Ranking antibody variants against pyridoxamine 5'-phosphate oxidase

Target, bacterial pyridoxamine 5'-phosphate oxidase: MSKMTSTERETYLADLHVGVIGVERPDRAPLTVPIWYAYEPGGEVLVSSLAGSLKARLITAAGRFPITAQDETYPYRYVTAEGALTSIETADDATMSAIAIRYLGEEGGRAFVESFARDHPDAESLLFRMRPEHWLSVDYSKES

Starting antibody Fv, with VH and VL each numbered sequentially: VH: EVTLKESGPALVKPTQTLTLTCTFSGFSLSELPNGVGWIRQPPGKALEWLANIKWNDEKYYNPSLKNRLTISKDTSKNQVVLTMTNMDPVDTATYYCARMFVVTHDVWGQGTMVTVSS VL: DIQMTQSPSSLSASVGDRVTITCLASEDIIFFLAWYQQKPGKAPKLLIYAADFLQSGVPSRFSGSGSGTDYTLTISSLQPEDFATYYCQQSRSYPYTFGGGTKVEIK

All structures and binding changes here are a computational model's predictions, not laboratory observations.

What does VL I30L do to the strength of the complex?

Result: Nothing notable is predicted. In CDR-L1, Ile30 rests against target Ala51 and Leu126, while leucine keeps only Ala51. The contact between this position and Leu126 therefore seems to matter little. The starting design remains the template, meaning the best design so far, on which each variant is built.

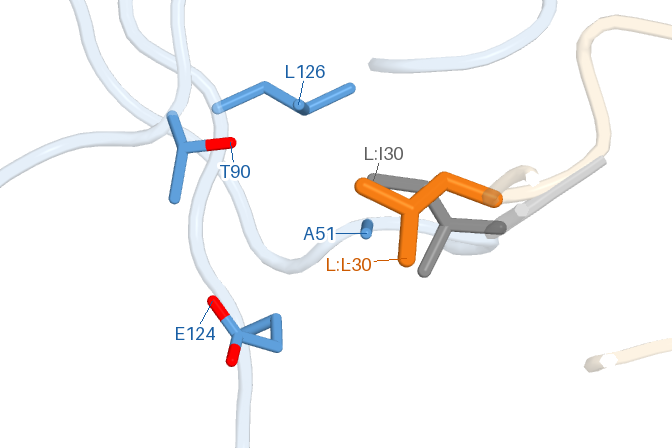
VL I30L with target Ala51, Thr90, Glu124 and Leu126, showing the old side chain in gray, the new in orange and the target's residues in blue. These views use one predicted model apiece and draw its polar contacts as dashes; the description keeps to bonds found in a majority of the models.

Does VH V102L make this binder stickier to the target?

Result: No, it is predicted to be less sticky. Val102 in CDR-H3 only grazes target Thr60, Gly63, Leu85 and Ile88. The leucine variant cannot be placed with confidence, so the cause is uncertain, but a longer side chain may not fit here. Valine stays.

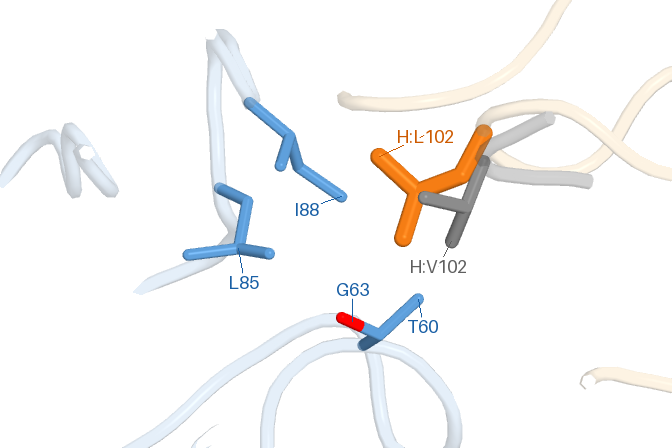
VH V102L with target Thr60, Gly63, Leu85 and Ile88.

Up, down, or flat: binding after VL F31D?

Result: Down sharply, in the prediction. Phe31 in CDR-L1 lies against target Gly52 and Arg57, and aspartate yields no reliable bound structure. Although a carboxylate could in principle pair with arginine, it apparently cannot replace the ring's broad packing surface.

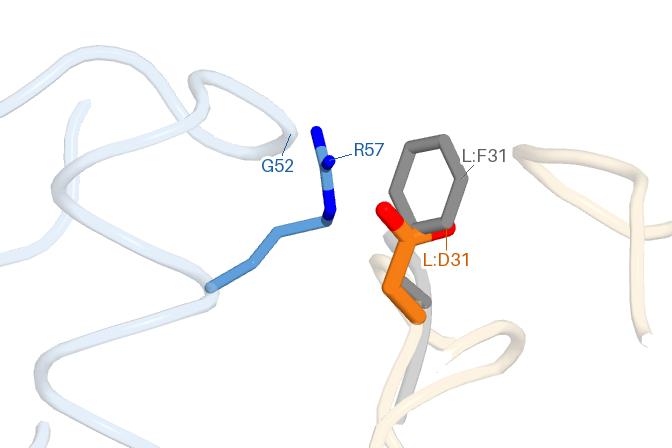
VL F31D with target Gly52 and Arg57.

Does the VL A51L variant outperform the template at binding?

Result: Yes, by a large predicted margin. The binder's alanine, in CDR-L2, has no consistent contact with the target, and leucine just brushes target Arg57. More changes around it: VL Phe31 leaves target Gly52 and gains the helix residues Ala56 and Thr60, while VH Phe101 gains target Ala62. The added bulk may act indirectly, seating these rings against the helix. This variant becomes the template.

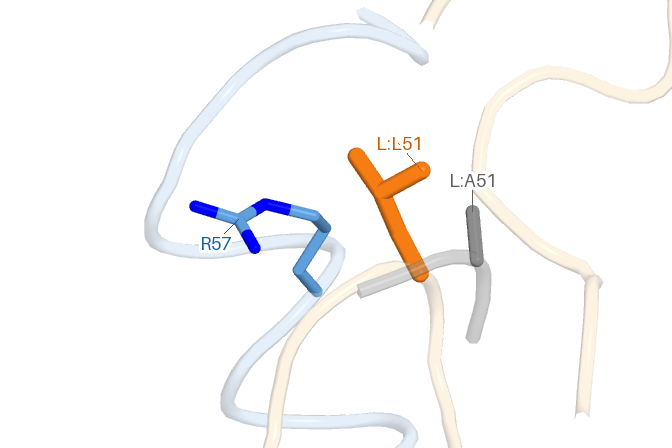
VL A51L with target Arg57.

What does VL F31I do to the strength of the complex?

Result: It weakens the modelled complex greatly. Phe31 now spans target Ala56, Arg57 and Thr60 on the helix and Leu126 on a strand. Isoleucine gives no dependable placement. It is hydrophobic too, which suggests that the ring's reach and flat shape matter as well.

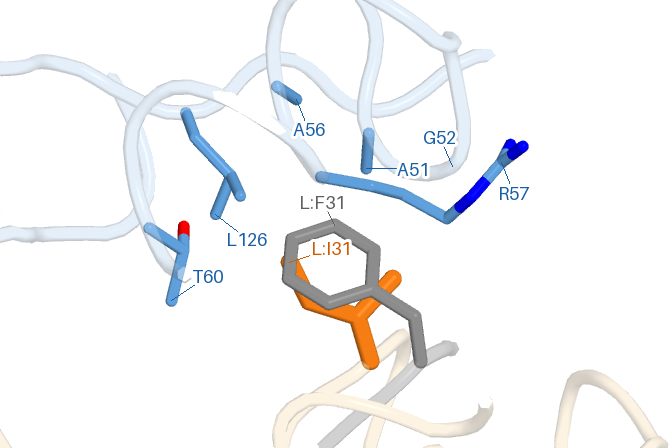
VL F31I with target Ala51, Gly52, Ala56, Arg57, Thr60 and Leu126.

Does VL F53D make the binder stickier?

Result: No, it is expected to be far less sticky. Phe53 in CDR-L2 covers Arg57, Leu58 and Ala61 on the target helix. No trustworthy complex emerges with aspartate, whose short, charged side chain is probably a poor match for a patch that is largely nonpolar.

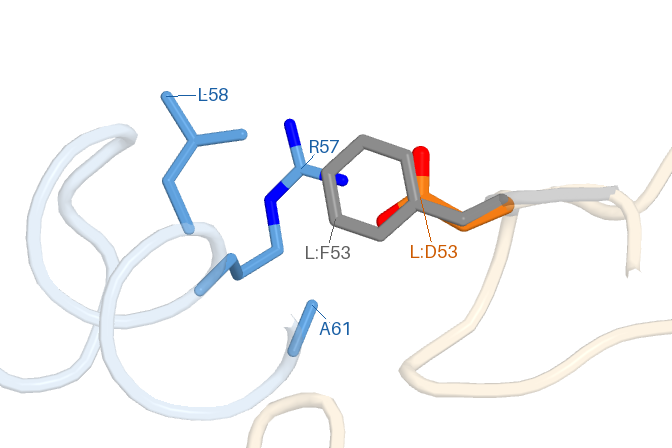
VL F53D, laid onto the template's pose, with target Arg57, Leu58 and Ala61.

Is binding up, down, or flat after VL F31L?

Result: Predicted binding is far down. The edit removes the ring that links the target helix with target Leu126, and the model cannot settle on a bound arrangement. Leucine branches farther from the backbone than isoleucine, yet seems no more able to stand in for phenylalanine.

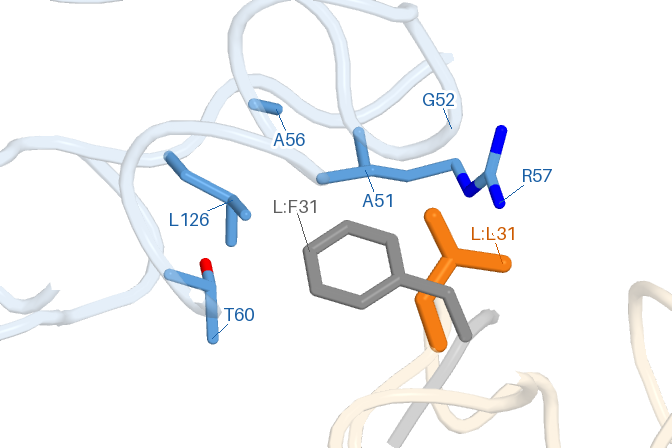
VL F31L with target Ala51, Gly52, Ala56, Arg57, Thr60 and Leu126.

Does the VL F53R variant bind better than the template?

Result: No, it is computed to underperform badly. Arginine replaces the ring lying on target Arg57, Leu58 and Ala61, and its own contacts cannot be assigned reliably. Repulsion from Arg57 is possible, but since both charges fare poorly here, loss of nonpolar packing is the simpler inference.

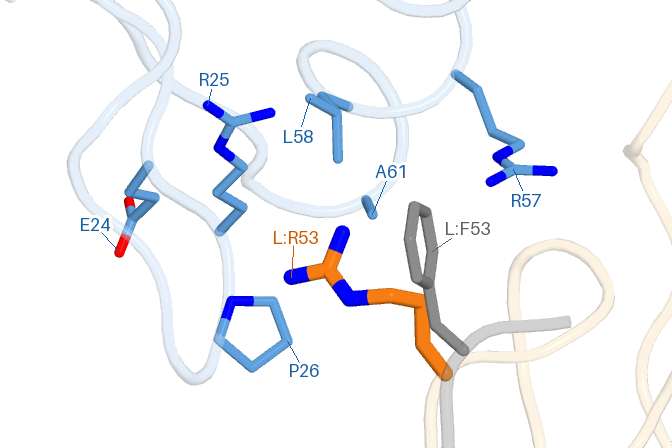
VL F53R with target Glu24, Arg25, Pro26, Arg57, Leu58 and Ala61.

How does VH L32W affect the strength of the complex?

Result: A large weakening is predicted. Leu32 in CDR-H1 sits against target Ala84, Thr86 and Arg131, a patch away from the helix. With tryptophan, the binder's position becomes uncertain. The large indole may need more room than this surface offers.

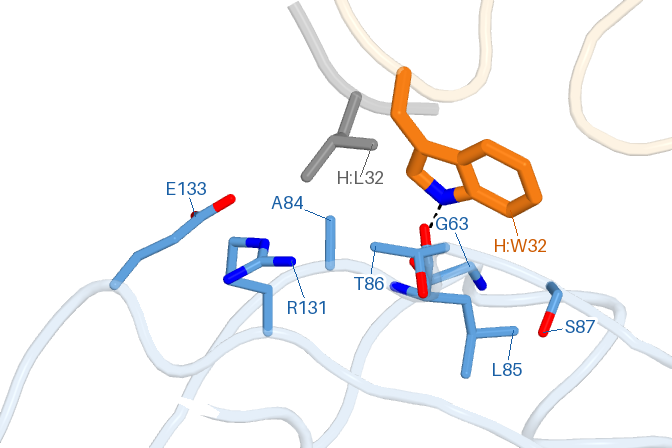
VH L32W with target Gly63, Ala84, Leu85, Thr86, Ser87, Arg131 and Glu133.

Is the binder stickier with VH V102Q?

Result: No, much less sticky, according to the model. Valine's light contacts include the nonpolar target residues Leu85 and Ile88. Glutamine produces no convincing bound structure; it is longer, and its amide might lose water here without finding a hydrogen-bond partner.

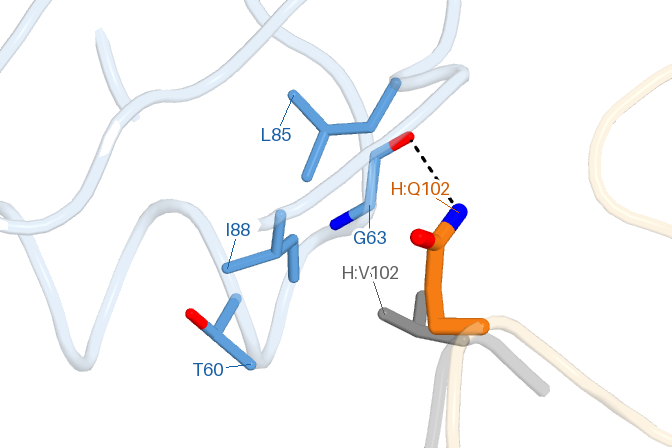
VH V102Q with target Thr60, Gly63, Leu85 and Ile88.

Up, down, or flat: binding after VH V102L, now that the template carries VL Leu51?

Result: Down, and the computed drop is large. Leucine presses against target Leu85 and Ile88, which valine only skims, and VL Phe32 also gains Ile88. However, VH Phe101 loses target Ala62. The extra length may shift CDR-H3 away from the helix, so closer packing at one residue need not help the whole interface.

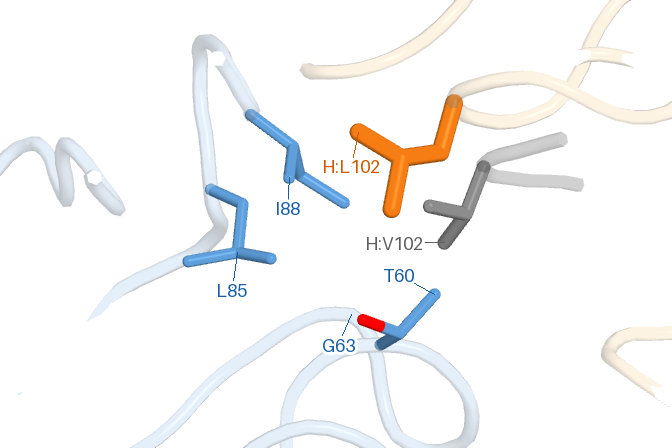
VH V102L with target Thr60, Gly63, Leu85 and Ile88.

Does the VH L32P variant outperform the template?

Result: Yes, it is predicted to bind better. Proline keeps leucine's contacts with target Ala84, Thr86 and Arg131, while VH Trp55 loses its contact with Arg131. These contacts do not explain the gain, though proline's compact ring restricts the backbone and might steady CDR-H1. The template now carries VL A51L + VH L32P.

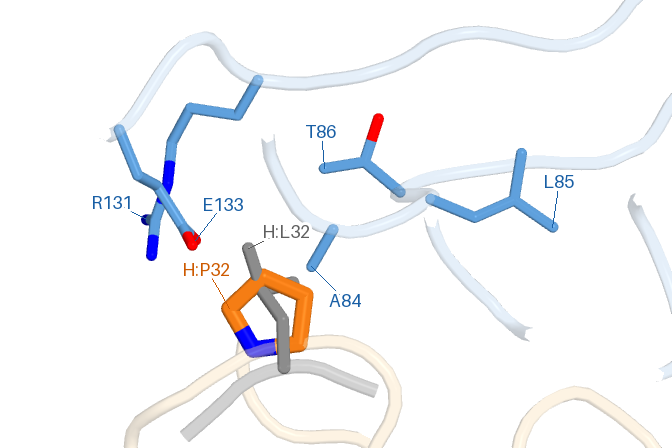
VH L32P with target Ala84, Leu85, Thr86, Arg131 and Glu133.

What does VL F31L do to the strength of the complex on this template?

Result: It greatly weakens predicted binding. Leucine touches target Gly52 and Arg57 but gives up the ring's contacts with Ala56, Thr60 and Leu126. This supports the idea that phenylalanine is valuable for reaching across from helix to strand.

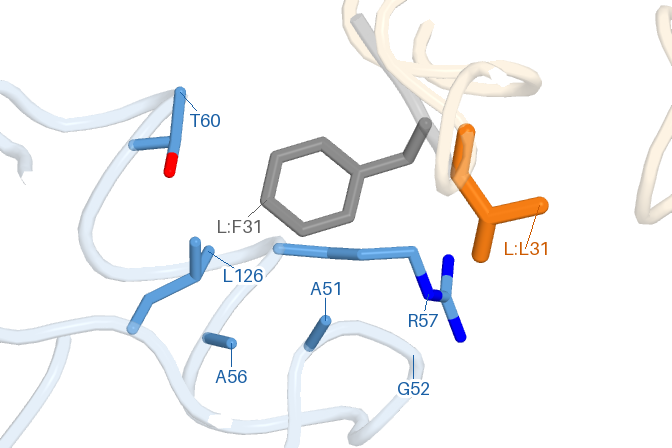
VL F31L with target Ala51, Gly52, Ala56, Arg57, Thr60 and Leu126.

Does VL I30K make the binder stickier to the target?

Result: No, it is modelled as about equally sticky. Ile30 contacts only target Ala51 in this template. Lysine keeps that contact and adds target Glu124, and VL Phe31 also picks up target Ala51. Despite the opposite charges, lysine meets the glutamate through packing, with no salt bridge evident, which may be why it adds little. The template keeps isoleucine.

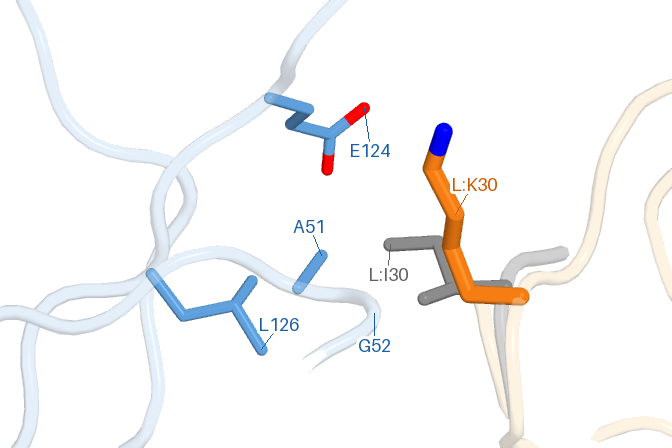
VL I30K with target Ala51, Gly52, Glu124 and Leu126.

Does binding go up, go down, or stay flat after VL F31A?

Result: Down, the model predicts. Alanine retains target Arg57 but loses Ala56, Thr60 and Leu126. A methyl group presumably covers too little of the surface beneath the ring, and phenylalanine stays.

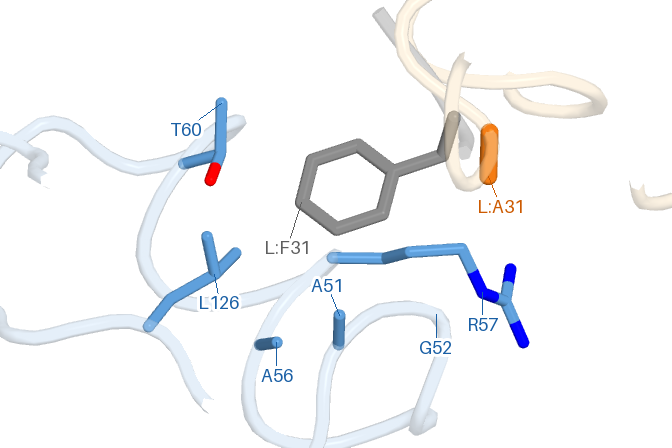
VL F31A with target Ala51, Gly52, Ala56, Arg57, Thr60 and Leu126.

Does the VL F31V variant outperform the template at binding?

Result: No, it falls far short in the prediction. Like alanine, valine holds on to target Arg57 alone, so lost coverage is again a likely cause. The contacts do not show why valine costs more than the smaller alanine.

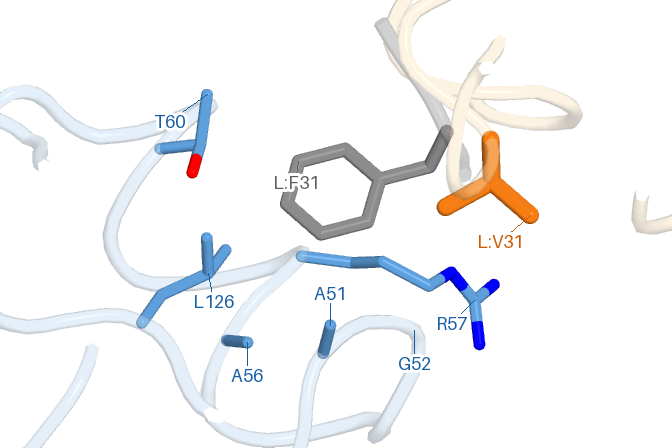
VL F31V with target Ala51, Gly52, Ala56, Arg57, Thr60 and Leu126.

The best design overall carries VL A51L + VH L32P. It is predicted to bind far better than the start, and its interface is modelled with confidence.

Its sequence: VH: EVTLKESGPALVKPTQTLTLTCTFSGFSLSEPPNGVGWIRQPPGKALEWLANIKWNDEKYYNPSLKNRLTISKDTSKNQVVLTMTNMDPVDTATYYCARMFVVTHDVWGQGTMVTVSS VL: DIQMTQSPSSLSASVGDRVTITCLASEDIIFFLAWYQQKPGKAPKLLIYALDFLQSGVPSRFSGSGSGTDYTLTISSLQPEDFATYYCQQSRSYPYTFGGGTKVEIK

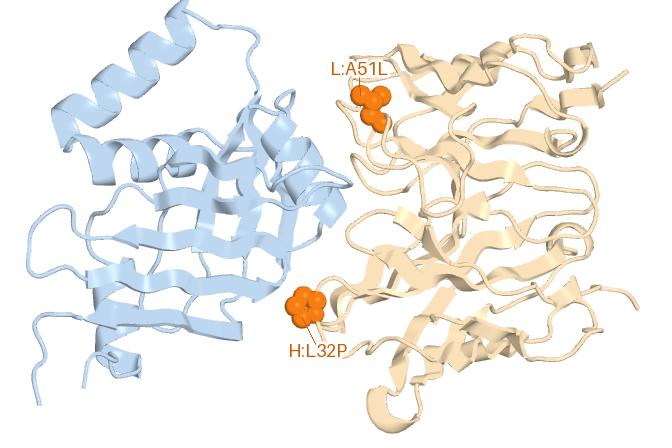
The whole final complex, with the target in pale blue, the binder in pale orange and the side chains of VL Leu51 and VH Pro32 as orange spheres.

The predictions favor a binder that covers the target helix with aromatic rings. VL Phe31 spans target Ala56, Arg57, Thr60 and Leu126, and VL Phe53 covers target Arg57, Leu58 and Ala61. Every replacement tried at either position lowers predicted binding, although no other aromatic residue is tested. Leucine is preferred to alanine at VL 51, perhaps because it helps seat the nearby rings.

Other positions contribute in the modelled complex, though no edit tests their worth. VL Tyr49 lies on target Ala61, VH Phe101 on Ala62 and Gly63, VL Phe32 on Leu126, and VH Trp55 on Thr86. VL Asp52 forms a salt bridge with target Arg57, while VL Arg92 forms one with target Glu124 and hydrogen-bonds to Thr90. VL Asp28 places a like charge near that same glutamate.

At the VH positions tested, the predictions favor compact side chains: proline at 32, against target Ala84, Thr86 and Arg131, and valine at 102, beside target Leu85 and Ile88. VL 30 is tolerant, accepting leucine or lysine with little change. The predictions argue against aliphatic or acidic residues at VL 31, either charge at VL 53, tryptophan at VH 32 and longer side chains at VH 102.